The target is a Fur family transcriptional regulator from Clostridia.

Target sequence: MVRGNYNTKQREIIIDFIHKNKKDHITADSIVDHLKNTGNPVGKATVYRFLDLLAKEGKVRKYGGVEGLSACYQYIDNDNCHMHYHLICNDCGKLFHIECTYLDKVGDHILNHHCFKMDNLKTVLYGTCEKCGAI

Starting binder sequence: QRRRRAVMRVALLNRNGRSVEEIRNAVRDAFRHVFPGYRVIVTPIPDEDPDPDSAMFMVILEPEEQ

Here is the predicted structure of the unmutated complex.
């Protein structure tokens, strides 16, 4: 028995938004705002349920925020996200992606010397962003 | 400019039956190799992913001042 009472059109709008922003990380709140702005409002709980479903189906990757902050999601592109690392600001919870050759070297060392593969999608750095570090 | 403490969660795939301790040591060795002059602390942490072939660690890099 099908459980949900959700609109297929709303799901298509969400997927299109995620795909158009595939180079970035987006939040459930940004999706809610997008749907409101297009005349297709949907409750926050419905958006979270659909995002979690997409994550379970391997269509998006869920990134945990710091304690008390919303999760972020990114479209899974089968060839692009492994070159970036994720940085979460301890103060505002904003998610950034960075390129870091030193972390690349760590991953290469682990692979070449110990035969493990570092999972860049799940690896997260913690720091203070430029805005929060500015006084 | 200023050398700072760094904190990260590092995830690994394909344990291939190796113990968490073996992986912890491999992660520590890799970070010490790439970041000389840092003390490397590696602590296993829970991974909400149910994949038994993965492992997650908290890695702390502290500058060695002496």

All structures and binding effects described here are computed estimates, and none has been tested experimentally.

The first variant changes R to Y at position 18, in a binder loop. R18 hydrogen-bonds to the backbone of target H114 and rests against H114 and F116. The predicted effect is negative, so the starting design remains the current lead. No reliable binding pose emerges, perhaps because a rigid tyrosine cannot reach the backbone as the flexible arginine does.

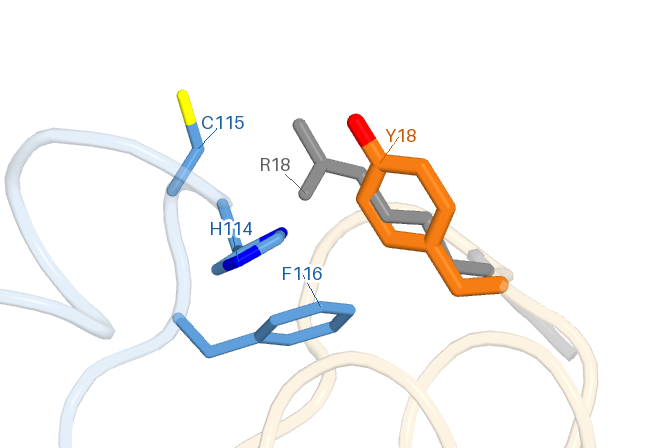
R to Y at position 18 beside target H114, C115 and F116, with the old side chain gray, the new one orange and target residues blue. Here and below, any dashes link polar atoms that lie close in one sampled model; some don't hold up in repeat predictions, and the text doesn't count them.

Two replacements in the binder's first helix follow: V to R at position 27 and V to T at position 34. V27 grazes target I110, while V34 sits against Y102, K105 and V106. The pair is strongly disfavored by the calculation, and its placement is uncertain. Either could be responsible, since both bring polar groups to a largely hydrophobic face.

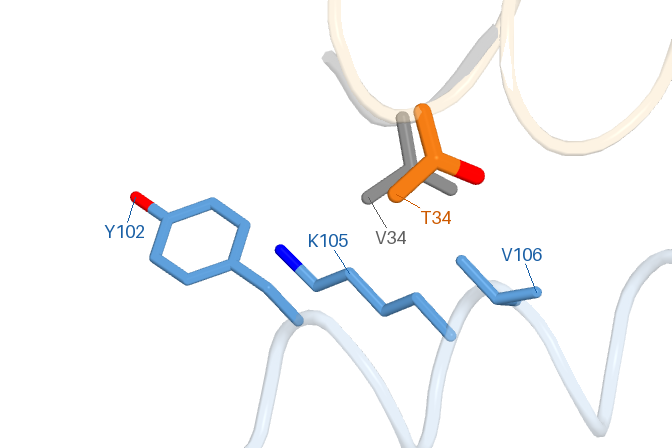
V to T at position 34, overlaid on the earlier pose near target Y102, K105 and V106.

Next come L to W at position 13, in the binder's first strand, and F to M at position 35, in a loop. L13 pairs its backbone with target K117 and touches D119, and F35 lies against Y102 and V106. The variant is computed to be unfavorable, with no dependable pose. Tryptophan may be too bulky, or methionine may cover the target helix less well than a ring.

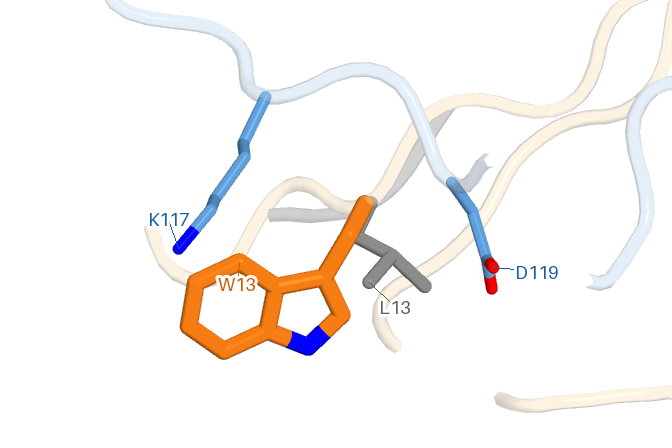
L to W at position 13, with target K117 and D119.

Another variant combines A to V at position 11 with A to V at position 26. In the strand, A11 makes backbone hydrogen bonds to target D119 and T123 and touches K122; in the helix, A26 meets H114. The predicted effect is strongly negative, and the binder cannot be placed reliably. One or both sites may lack room for a branched side chain.

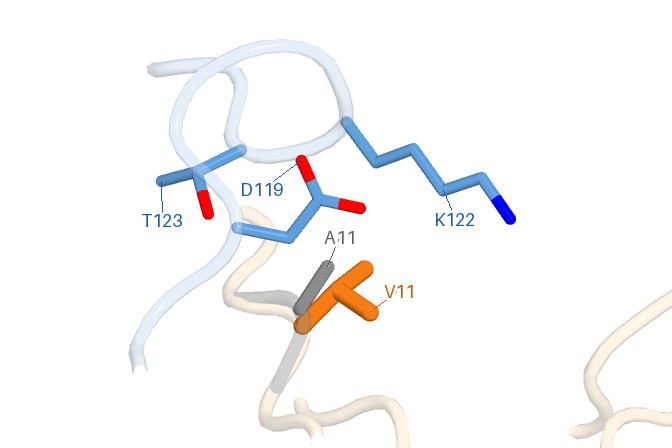
A to V at position 11, with target D119, K122 and T123.

A single strand replacement changes R to K at position 9. R9 pairs its backbone with target V124 and both hydrogen-bonds to and leans on Y126. The predicted effect is neutral, and the current lead stays. Lysine keeps all these contacts, suggesting that arginine's guanidinium group is dispensable.

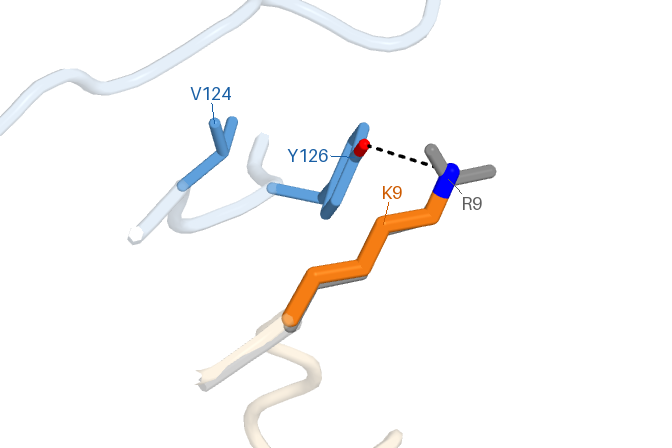
R to K at position 9, with target V124 and Y126.

Neighboring strand residues change together, V to Y at position 10 and A to G at position 11. V10 touches target M118, while A11 bonds to D119 and T123 and meets K122. This variant is favored by the calculation and becomes the current lead. Y10 reaches I110 and T123 as well as M118. G11 keeps the backbone bonds but loses contact with K122, whose salt bridge to binder D49 also disappears. The ring may fill the space between the target's helix and loop while glycine lets the strand settle, but their contributions cannot be separated.

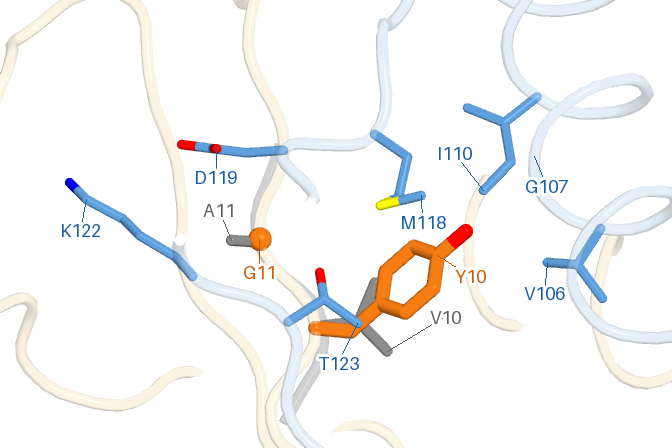
V to Y at position 10 and A to G at position 11, with target V106, G107, I110, M118, D119, K122 and T123.

On this background come R to D at position 9 and L to M at position 13. R9 engages target V124 and Y126, and L13 engages K117 and D119. The predicted effect is positive, and both replacements enter the current lead. D9 preserves the contacts despite reversing the charge, while M13 adds side-chain contact with K117. The gain could come from that contact, or from an acidic residue suiting the neighborhood of target K122.

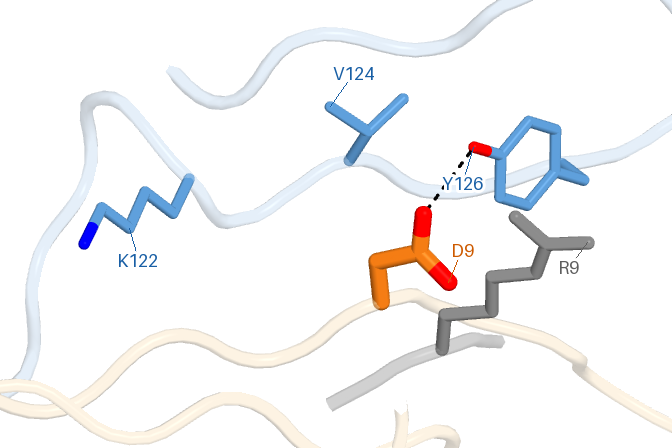
R to D at position 9, with target K122, V124 and Y126.

The next variant has G to K at position 11 and D to E at position 47. G11 bonds through its backbone to target D119 and T123, and D47, in a binder loop, forms a salt bridge with K122. The pair is computed to be highly unfavorable and yields no trustworthy pose. Lysine may crowd the strand pairing, as suspected for valine, though the longer glutamate could also upset the salt bridge.

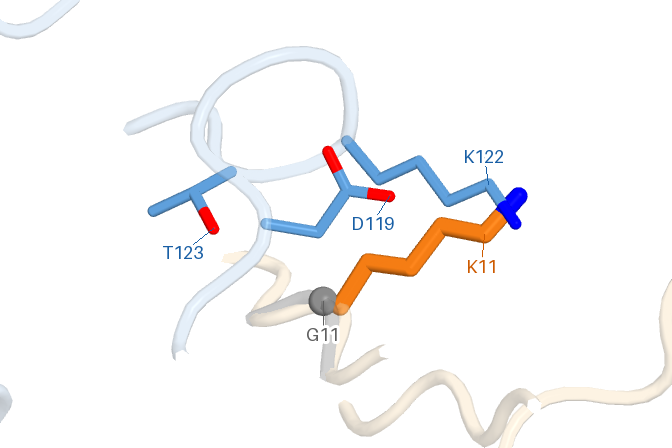
G to K at position 11, overlaid on the earlier pose near target D119, K122 and T123.

Y to D at position 10 is paired with V to Q at position 34. Y10 covers target I110, M118 and T123, and V34 contacts Y102, K105 and V106. The calculation strongly disfavors this variant, leaving its pose unresolved. Both replacements put polar groups against mostly nonpolar surface, where shedding water is likely to be costly.

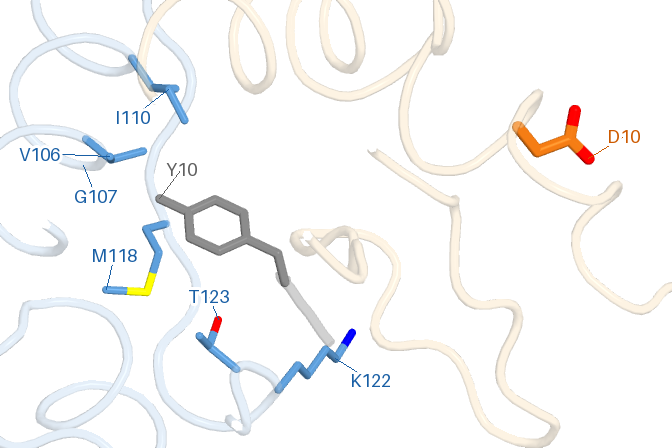
Y to D at position 10, overlaid on the earlier pose near target V106, G107, I110, M118, K122 and T123.

A binder loop receives D to Y at position 51, where the aspartate has no consistent target contact. The predicted effect is negative. Y51 reaches target K122, and new hydrogen bonds link binder N16 to the backbone of C115 and the backbone of binder D49 to K122. These added contacts do not explain the decline.

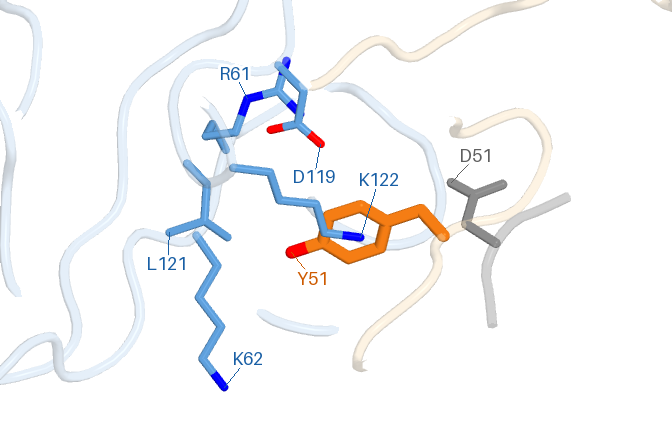
D to Y at position 51, with the old binder overlaid on the new pose near target R61, K62, D119, L121 and K122.

Back in the strand, the replacement is L to V at position 12. In the current lead, L12 touches target I110. The change is computed to be favorable and is carried forward. V12 contacts F116 instead. Valine suits strand geometry, and its smaller size may fit better beside the large Y10 on the same face.

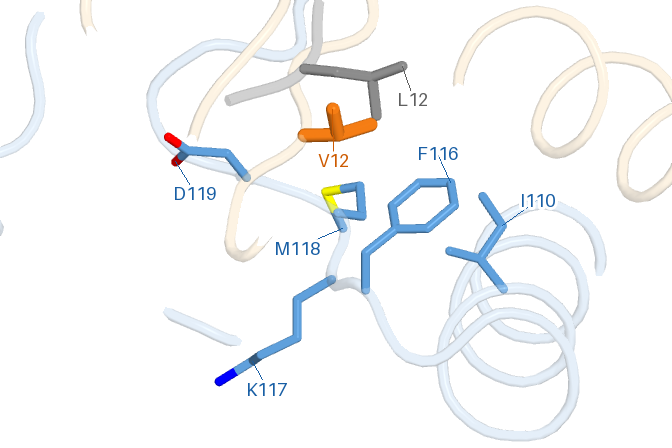
L to V at position 12, with target I110, F116, K117, M118 and D119.

M to F at position 8 is then combined with F to M at position 35. M8, in the strand, nestles against target L103 and L125, while F35 meets Y102 and V106. The predicted effect is strongly negative, with no reliable placement. Both sites stay hydrophobic, so shape probably matters. Methionine at 35 has now appeared in two disfavored variants, though never alone.

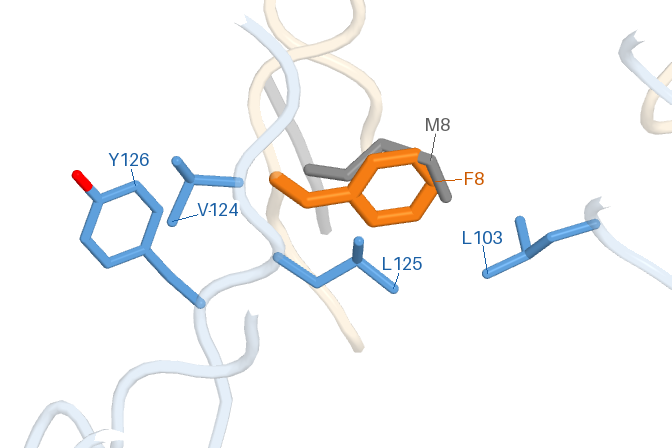
M to F at position 8, with target L103, V124, L125 and Y126.

The same sites take M to R at position 8 and F to W at position 35, replacing the residues that cover target L103 and L125, and Y102 and V106, respectively. This pair is computed to be very unfavorable, and its pose is uncertain. Arginine brings a charge between leucines and tryptophan demands more room; either could disrupt a close fit.

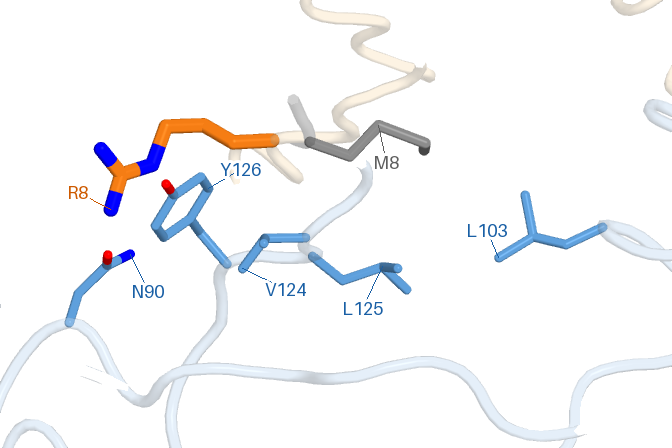
M to R at position 8, overlaid on the earlier pose near target N90, L103, V124, L125 and Y126.

Another variant makes Y to E at position 10 and D to Q at position 47. Y10 lies against target I110, M118 and T123, while D47 touches and pairs its charge with K122. It is heavily disfavored by the calculation, which finds no dependable pose. Glutamate, like aspartate, probably suits the nonpolar site poorly, but glutamine also removes the charge needed for the salt bridge.

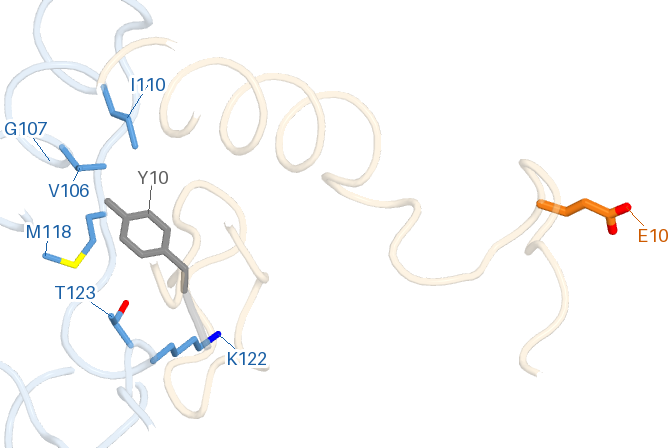
Y to E at position 10, overlaid on the earlier pose near target V106, G107, I110, M118, K122 and T123.

N to Q at position 16 lengthens a binder loop residue that has no persistent target contact. The predicted effect is neutral, and the current lead keeps asparagine. Q16 only brushes target C115, apparently too lightly to matter.

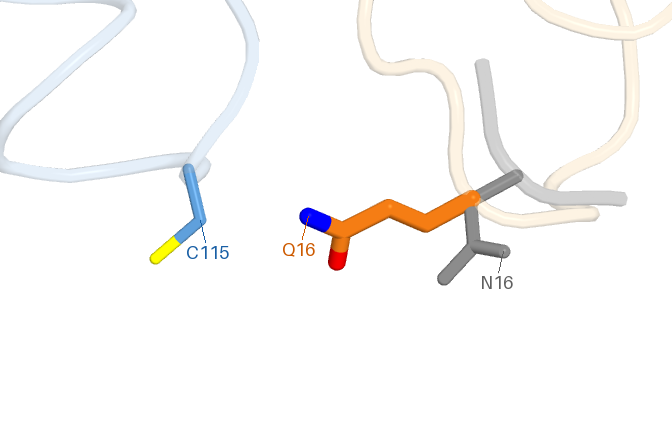
N to Q at position 16, with target C115.

In the helix, the replacement is V to F at position 27, where valine now contacts target F116. The predicted effect is strongly negative, and no reliable pose is found. The ring probably overfills the space, a problem the earlier arginine may have shared.

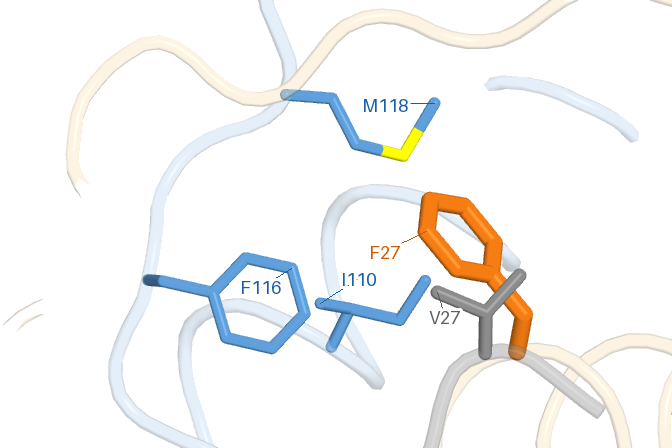
V to F at position 27, with target I110, F116 and M118.

The best design overall carries D9, Y10, G11, V12 and M13, all in the first strand. It is strongly favored over the start by the calculation, and its interface is modeled with confidence.

Final binder sequence: QRRRRAVMDYGVMNRNGRSVEEIRNAVRDAFRHVFPGYRVIVTPIPDEDPDPDSAMFMVILEPEEQ

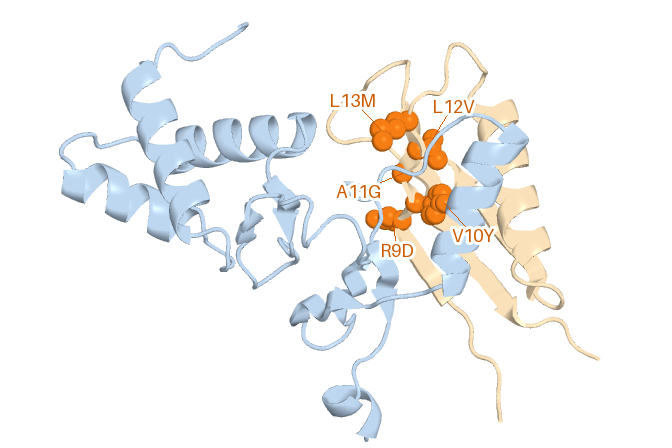
The final complex, with the target pale blue, the binder pale orange and side chains that differ from the start as orange spheres.

Against this target, the predictions favor a binder strand whose backbone at positions 7, 9, 11 and 13 pairs with target Y126, V124, D119 and K117. Along it, they favor flexible methionine at 8 against L103 and L125, tyrosine at 10 over I110, M118 and T123, glycine at 11, and compact valine at 12 against F116. Position 9 tolerates either charge, and methionine at 13 reaches K117. Of the adopted replacements, only V12 has been evaluated alone.

The predictions also favor keeping the binder's nonpolar helical face, with I23, A26 and V27 around target F116, and A30, F31, V34 and the adjoining F35 along the target helix from Y102 to I110. At the edges, binder R18 bonds to the backbone of H114 and C115, and D47 pairs with K122. The clearest things to avoid are a large ring at 27 and tyrosine at 18 or 51. Paired replacements also caution against charge at 8 or 10, polarity at 34, bulk at 11 or 26, and changes to F35 or D47.